Target, a bacterial DUF4326 domain-containing protein: MTKPKVLRRGGIGVPRDAIYVGRPTKWGNPYVIGRDGTRKAVIQKYRLWLEGNEDLLAALPDLRGKTLTCWCAPRACHADILLEKANA

Starting antibody Fv: VH: EVQLVESGGGLVQPGGSLRLSCAASGFTSTVYYDNWVRQAPGKGLEWVGEIRNINGTYTTHYAESVKGRFTISRDDSKNSLYLQMNSLKTEDTAVYYCARQQFLSGPSSSLERNSDPWGQGTTVTVSS VL: DIVMTQTPLSLSVTPGQPASISCKSSQSYEDSDITGDLNWVLQKPGQSPQRLIYEISKRFSGVPDRFSGSGSGTDFTLKISRVEAEDVGVYYCMQYYRYMTFGQGTKLEIK

Computed backbone of the complex, before any changes:
Amino acid sequence: MTKPKVLRRGGIGVPRDAIYVGRPTKWGNPYVIGRDGTRKAVIQKYRLWLEGNEDLLAALPDLRGKTLTCWCAPRACHADILLEKANA
Amino acid sequence: EVQLVESGGGLVQPGGSLRLSCAASGFTSTVYYDNWVRQAPGKGLEWVGEIRNINGTYTTHYAESVKGRFTISRDDSKNSLYLQMNSLKTEDTAVYYCARQQFLSGPSSSLERNSDPWGQGTTVTVSS
Amino acid sequence: DIVMTQTPLSLSVTPGQPASISCKSSQSYEDSDITGDLNWVLQKPGQSPQRLIYEISKRFSGVPDRFSGSGSGTDFTLKISRVEAEDVGVYYCMQYYRYMTFGQGTKLEIK
């Protein structure tokens, strides 16, 4: 049994059932590094934005147990927040 | 049918003002960025500025060459985007396009990416 | 600021032959993850710009399959497998992760 992870989109070893969570999907981070702060600040803004979004919170179970992909991995990104919340 | 239509271009003297409009129709996305892009005669595409909506919070950003002189606004009741251009210079002469980037989609992401249109453009000429 | 550099800036192609356009991005405080926002845009003579490719390699509706996009990191390519007369115009790479930024354009002509 493989534990859920965040992997880079298009990388080797990405499961067929992995879910892309970058732009333009509803899971994408609307905040931009540099413009809206540092990487750390942008991830914290994403967390607050997600926590205030009832529709996304209701959809989190769709991500449970799945590998998530984005273009930012392996660097820290909003997908880390999604992984945490979906598997809590 | 998704469309953007620009209007309001014309001939204006240096130092003058002009307001461009961009009417949007046929869109079903709830989250988008709207941009103004211009093209001077014989030149490439140049970004002018954006207005974006993140959960009802609107923010604007501008290219350095127009900052302080141009203002982007929206009228959601008319589904329209505006570019107010003040203190115009001859180097502002260009065709101005509006372009919508659908940023975050609803449950079906494929619909939103099929409708990232550009308008037909409106011409601004700044000349004595 | 992100700078998009295209090569070549001009291309003259015999009908039926392939064409390839390169786009290279710069970066300053961020990872190499502009790849998710990379687009290609075509402006045909006398027309407004129209999008061809989004997300590096996905074609917009109505774009012929002879157009393909590829790339990763900071290096991206648009290929036309068999150039046709209707393909003439200026091709721009574009990204919009931070702000909408364009390459200089590549003018495609038919010999």

The site is made mostly of loops. It pairs a nonpolar stretch, P30, Y31, V32 and I33, with arginines such as R23, R35 and R75, and also takes in P24 and W71. Binder residues always carry the prefix VH or VL, and residues without one belong to the target. Numbering is sequential along each chain and follows no antibody scheme.

All structures and outcomes here are predictions from a structural model, plausible but unverified by experiment. Each variant is built on and compared with the incumbent, the best design so far.

## Variant 1: VH L104→P / VL R98→K

VH L104, in CDR-H3, rests against G28 and P30. VL R98, in CDR-L3, lies against V32 and hydrogen-bonds to the backbone of I33.

LOG variant=VH L104→P / VL R98→K outcome: binder likely looser than the incumbent.

The variant has no reliable pose, so its contacts are unknown. Proline may distort CDR-H3, and lysine may fail to reproduce arginine's hydrogen bond, but the two effects cannot be separated. Neither mutation is kept.

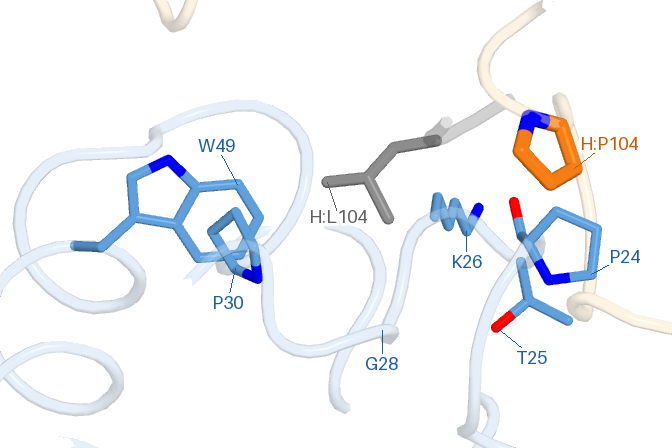
VH L104→P laid onto the earlier pose near P24, G28 and P30, with the old side chain gray, the new one orange and target residues blue. Each close-up shows one of several predicted models, with close polar atoms joined by dashes; a bond that most other predictions lack is treated as absent in the text.

## Variant 2: VH S105→G / VL E30→F

Both original residues hydrogen-bond through their main chains: VH S105, in CDR-H3, to the backbone of P24, and VL E30, in CDR-L1, to R75. In terms of predicted binding, the pair is a step backward from the incumbent.

No dependable placement emerges. Main-chain bonds can in principle survive substitution, so the cost may come from a floppier loop with glycine, a poorly accommodated phenylalanine, or both. The pair is dropped.

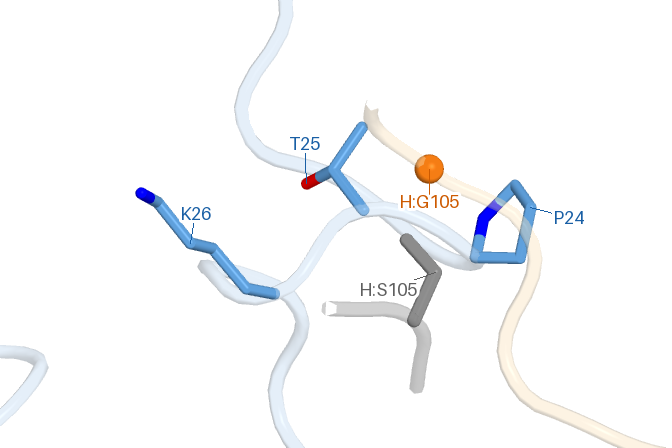
VH S105→G laid onto the earlier pose, with P24, T25 and K26.

## Variant 3: VH T59→W

VH T59, in CDR-H2, has no steady contact with the target. If tryptophan is introduced here, binding is expected to weaken.

The model cannot settle on a pose. One possibility is that the large indole crowds the neighboring VH residues that engage R35 and D36. Threonine stays.

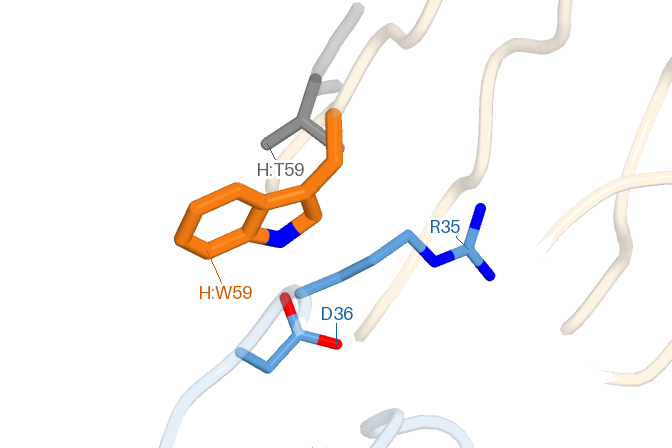
VH T59→W, with R35 and D36.

## Variant 4: VH E50→R

VH E50, in CDR-H2, forms a salt bridge with R35.

LOG variant=VH E50→R outcome: binder likely looser than the incumbent.

The resulting pose is uncertain. Reversing the charge presumably turns attraction to R35 into repulsion, in a spot where VH R52 already brings a positive charge close to it. Glutamate stays.

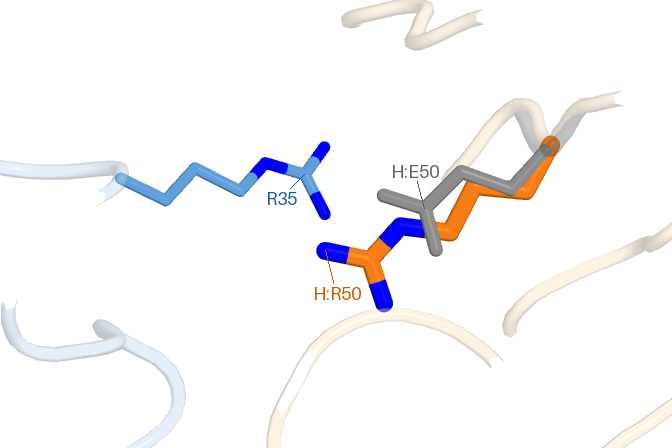
VH E50→R laid onto the earlier pose, with R35.

## Variant 5: VH F103→P

VH F103, in CDR-H3, sits against R23 and P30. For modelled binding, proline here is a step back from the incumbent.

There is no trustworthy pose to inspect. Proline probably cannot replace the broad aromatic face offered to these residues, and it may also bend the loop. The starting design remains the incumbent.

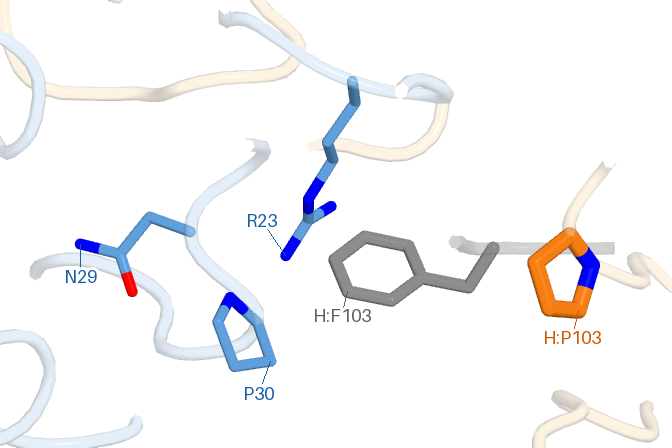
VH F103→P laid onto the earlier pose, with R23, N29 and P30.

## Variant 6: VL Y99→D

VL Y99, in CDR-L3, only grazes R35. If aspartate takes its place, binding is predicted to stay about the same.

The aspartate also just brushes R35 and forms no salt bridge. Elsewhere, VL E55 meets Y20 and VL Y97 gains a hydrogen bond to the I33 backbone. An opposite charge nearby seems insufficient without the geometry to pair. The mutation is not carried forward.

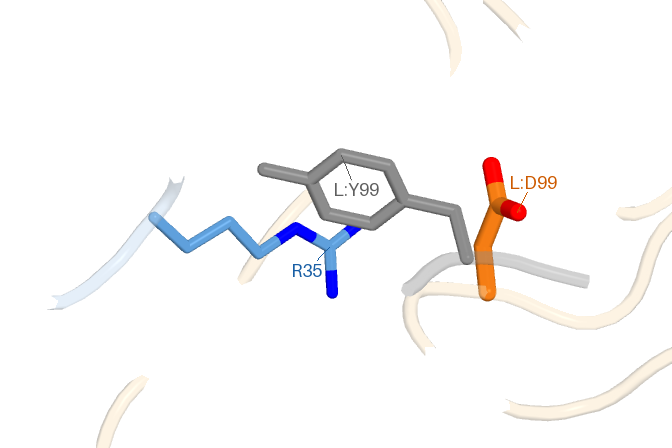
VL Y99→D, with R35.

## Variant 7: VH Q101→R

VH Q101, near the start of CDR-H3, makes no consistent contact with the target.

LOG variant=VH Q101→R outcome: binder likely tighter than the incumbent.

The arginine makes none either. VH P107 gains contact with D55, while R23 loses its salt bridge with VL D37 and its hydrogen bond with the VL Y97 backbone. These contacts do not explain the gain, which may be an indirect effect on loop shape. This variant becomes the incumbent.

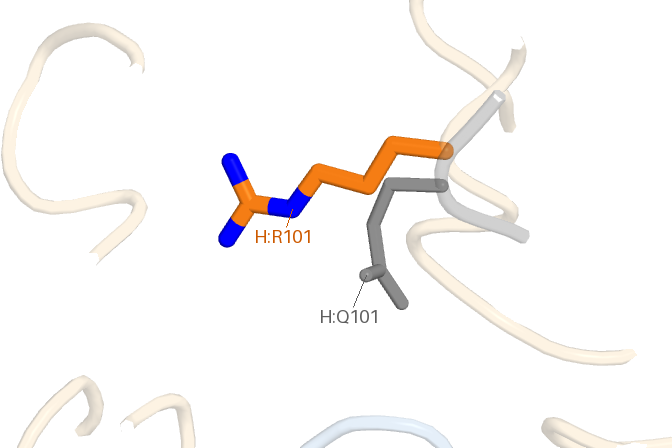
VH Q101→R, with no target residue close enough to be drawn.

## Variant 8: VL Y97→V

In the current incumbent, VL Y97 of CDR-L3 has only a glancing contact with I33. In terms of predicted binding, valine here is neither a gain nor a loss.

The valine lightly touches V32. The ring appears to contribute little in this background, so a smaller neutral residue can stand in. The incumbent keeps tyrosine.

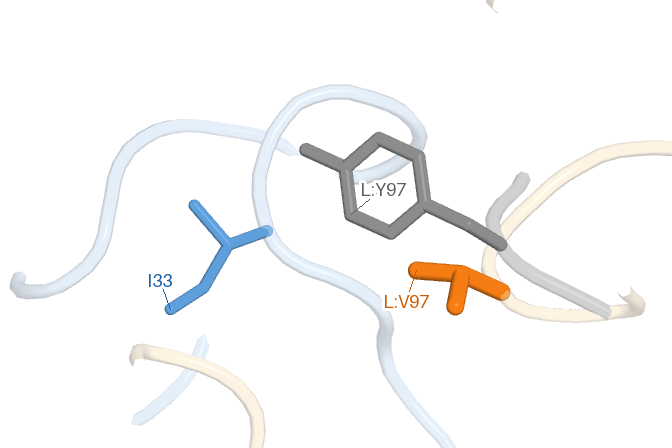
VL Y97→V, with I33.

## Variant 9: VL I56→L

VL I56, in CDR-L2, has no stable contact with the target. If leucine is introduced, binding is predicted to improve by a large margin.

The leucine settles against W71. In CDR-L1, VL Y29 now meets G34 and VL E30 meets T38. VH R101 comes near the like-charged R23, and the VL R98 backbone loses a hydrogen bond to R35. Moving the side-chain branch one carbon outward may fit the indole of W71 better and help reseat VL. The mutation joins VH Q101→R in the incumbent.

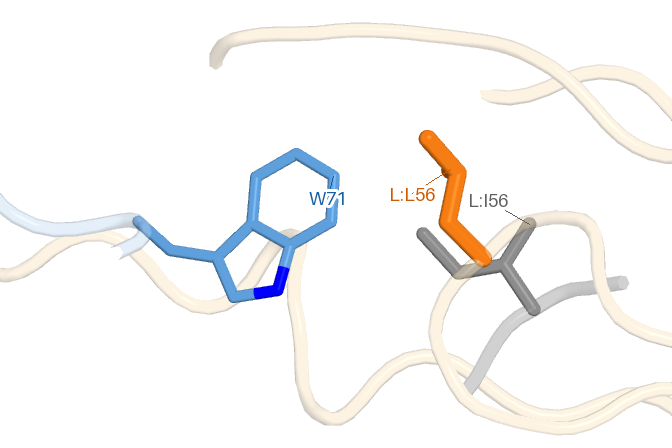
VL I56→L, with W71.

## Variant 10: VH N114→F / VL K58→N

VH N114, in CDR-H3, has no regular target partner. VL K58, in CDR-L2, sits close to the like charge of R9.

LOG variant=VH N114→F / VL K58→N outcome: binder likely tighter than the incumbent.

VH F114 lies against P24, VH L111 gains contact with Y20, and VL N58 has no steady contact. Aromatic rings pair well with proline, and removing the lysine plausibly relieves repulsion from R9. Either or both could account for the gain, and both are carried forward.

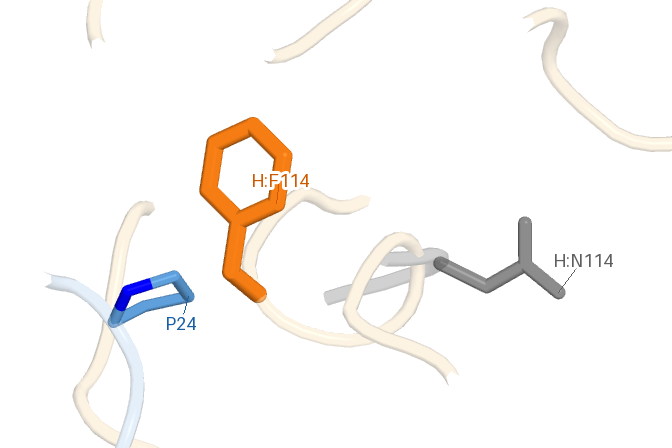
VH N114→F with P24, the old binder laid onto the new pose.

## Variant 11: VL Y29→D

VL Y29, in CDR-L1, covers I33 and G34. In computed binding, aspartate here is a step backward from the incumbent.

VL D29 hydrogen-bonds to R75 through its backbone, but the packing on I33 and G34 is gone, and VL E30 loses its hold on T38 and R39. A short, charged side chain probably cannot cover this nonpolar patch, letting the loop shift. Tyrosine stays.

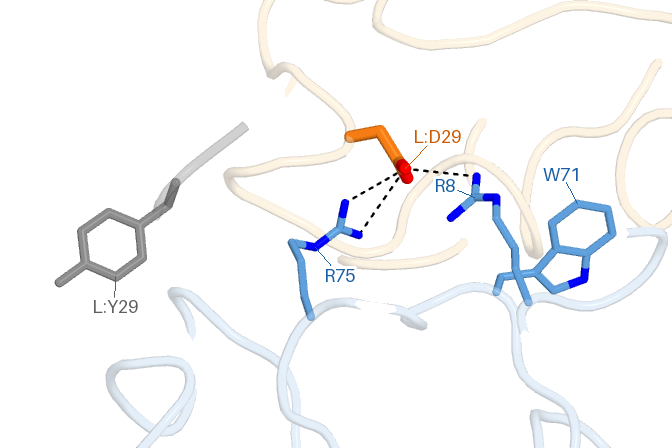
VL Y29→D with R8, W71 and R75, the old binder laid onto the new pose.

## Variant 12: VL Y97→K

In this incumbent, VL Y97 leans on V32, hydrogen-bonds to the I33 backbone and uses its own backbone to bond with R23. If lysine is introduced, binding is expected to weaken.

The lysine only skims R23 and V32. VL Y29 leaves I33 and G34, and VL D31 loses its salt bridge with R75. New contacts from VL E30 and VL D31 to I33, and a hydrogen bond from VL Y99 to R35, do not compensate. Since valine is tolerated in an earlier background, the cost may reflect positive charge near R23, or the tyrosine's larger role here. The mutation is dropped.

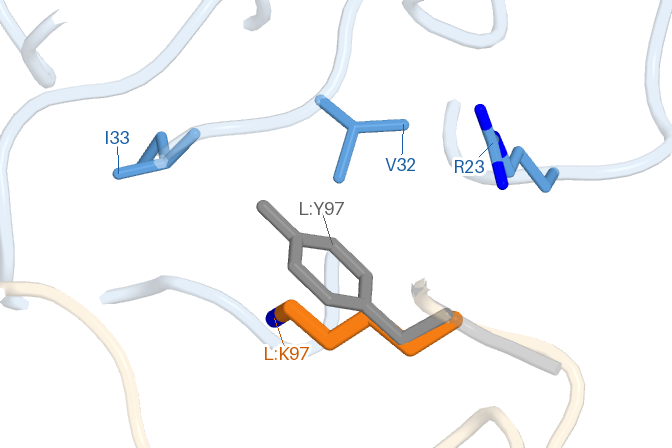
VL Y97→K, with R23, V32 and I33.

## Variant 13: VH S105→D

VH S105 now makes only marginal contact with K26.

LOG variant=VH S105→D outcome: binder likely far looser than the incumbent.

The complex no longer has a well-defined pose, although a nearby lysine might seem to suit an acid. Aspartate may be costly to desolvate here or may disturb the loop's backbone pairing with the target. A need for a particular loop shape would also fit the glycine variant, though that one includes a second mutation. Serine stays.

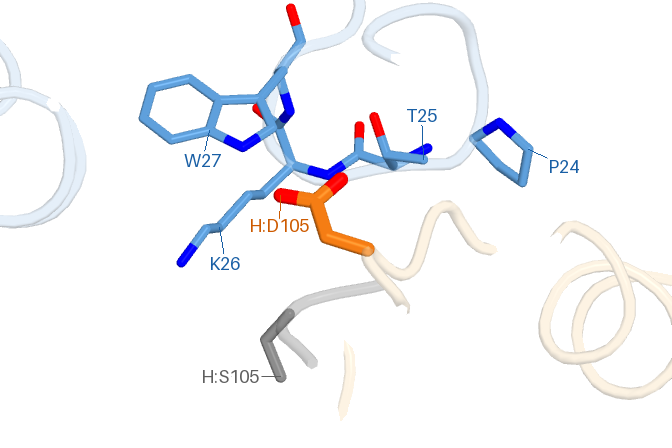
VH S105→D laid onto the earlier pose, with P24, T25, K26 and W27.

## Variant 14: VL T35→D

VL T35, in CDR-L1, rests on W71. In terms of predicted binding, aspartate here is a large step backward from the incumbent.

VL D35 has no lasting target contact. VL Y29 comes away from I33 and G34, and VL E30 from T38, while the VL R98 backbone regains a hydrogen bond to R35. Threonine's methyl group likely suits the indole better than a carboxylate does, and this contact may position the whole loop. Threonine stays.

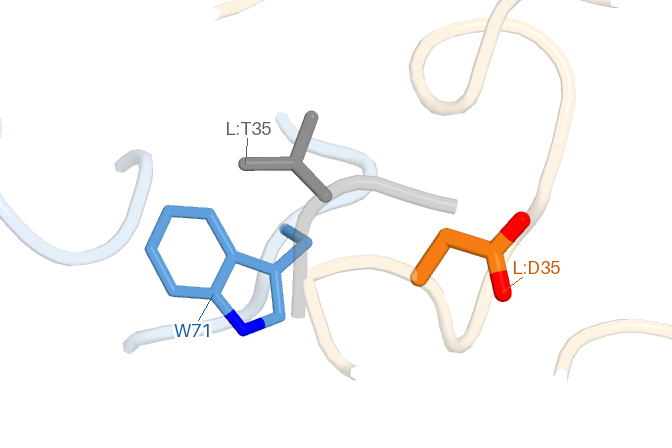
VL T35→D with W71, the old binder laid onto the new pose.

## Variant 15: VL Y99→W

VL Y99 now lies against R35. If it is enlarged to tryptophan, binding is predicted to weaken.

The tryptophan also lies against R35, and VL E30 gains contact with I33, so the contacts leave the loss unexplained. With the smaller aspartate tolerated earlier, excess bulk is a possible cause. The incumbent is unchanged.

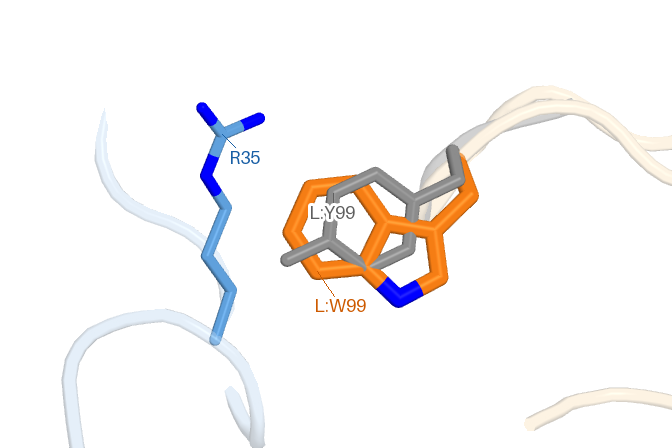
VL Y99→W, with R35.

## Variant 16: VH Y33→A

VH Y33, in CDR-H1, hydrogen-bonds to the backbone of P30.

LOG variant=VH Y33→A outcome: binder likely looser than the incumbent.

Alanine makes no steady contact. VH I54 loses W49 and VH F103 loses P24 and G28, while VH L104 moves onto G28, P30 and W49. The tyrosine seems both to supply a hydrogen bond and to organize the packing around it. It is retained.

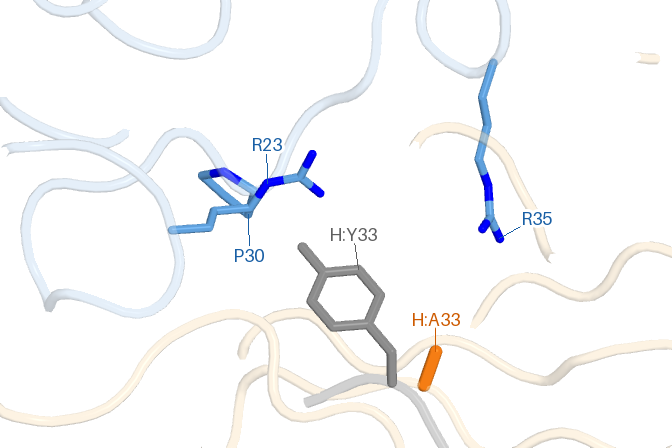
VH Y33→A, with R23, P30 and R35.

## Final design

The best design overall is variant 10, which carries VH Q101→R / VH N114→F / VL I56→L / VL K58→N. It is predicted to bind far better than the start, and its interface is modelled with confidence.

Final sequence: VH: EVQLVESGGGLVQPGGSLRLSCAASGFTSTVYYDNWVRQAPGKGLEWVGEIRNINGTYTTHYAESVKGRFTISRDDSKNSLYLQMNSLKTEDTAVYYCARRQFLSGPSSSLERFSDPWGQGTTVTVSS VL: DIVMTQTPLSLSVTPGQPASISCKSSQSYEDSDITGDLNWVLQKPGQSPQRLIYELSNRFSGVPDRFSGSGSGTDFTLKISRVEAEDVGVYYCMQYYRYMTFGQGTKLEIK

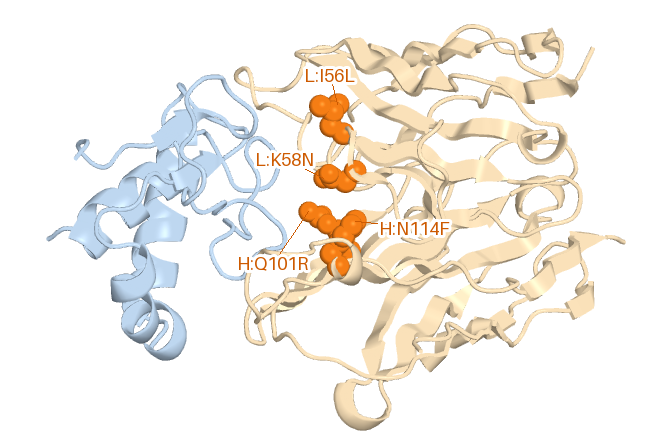
The final complex, with the target pale blue, the binder pale orange and side chains that differ from the start as orange spheres.

## What this target wants

The predictions favor aromatic and nonpolar side chains over the target's loops. VH F103 spans R23, P24, G28 and P30, with VH L111 and VH F114 joining it at P24, while VL Y29 covers I33 and G34. Near W71, they favor threonine at VL 35 and leucine at VL 56. That leucine brings the largest predicted gain, although its own contact with W71 does not persist in the final model.

The favored polar groups have definite partners: tyrosine at VH 33 for the P30 backbone and an acid at VH 50 for R35. The final model also pairs VH R52 with D36, VL D31 with R75, VL D33 with R8 and VL E55 with R9, though no variant tests these positions. Arginine is preferred to glutamine at VH 101 for reasons the contacts do not reveal.

The predictions argue against positive charge at VH 50 or VL 97, tryptophan at VH 59 or VL 99, proline at VH 103 and alanine at VH 33. Although the site is rich in arginine, they do not reward simply adding acid: aspartate makes no difference at VL 99, is unfavorable at VL 29, and is strongly unfavorable at VL 35 and VH 105.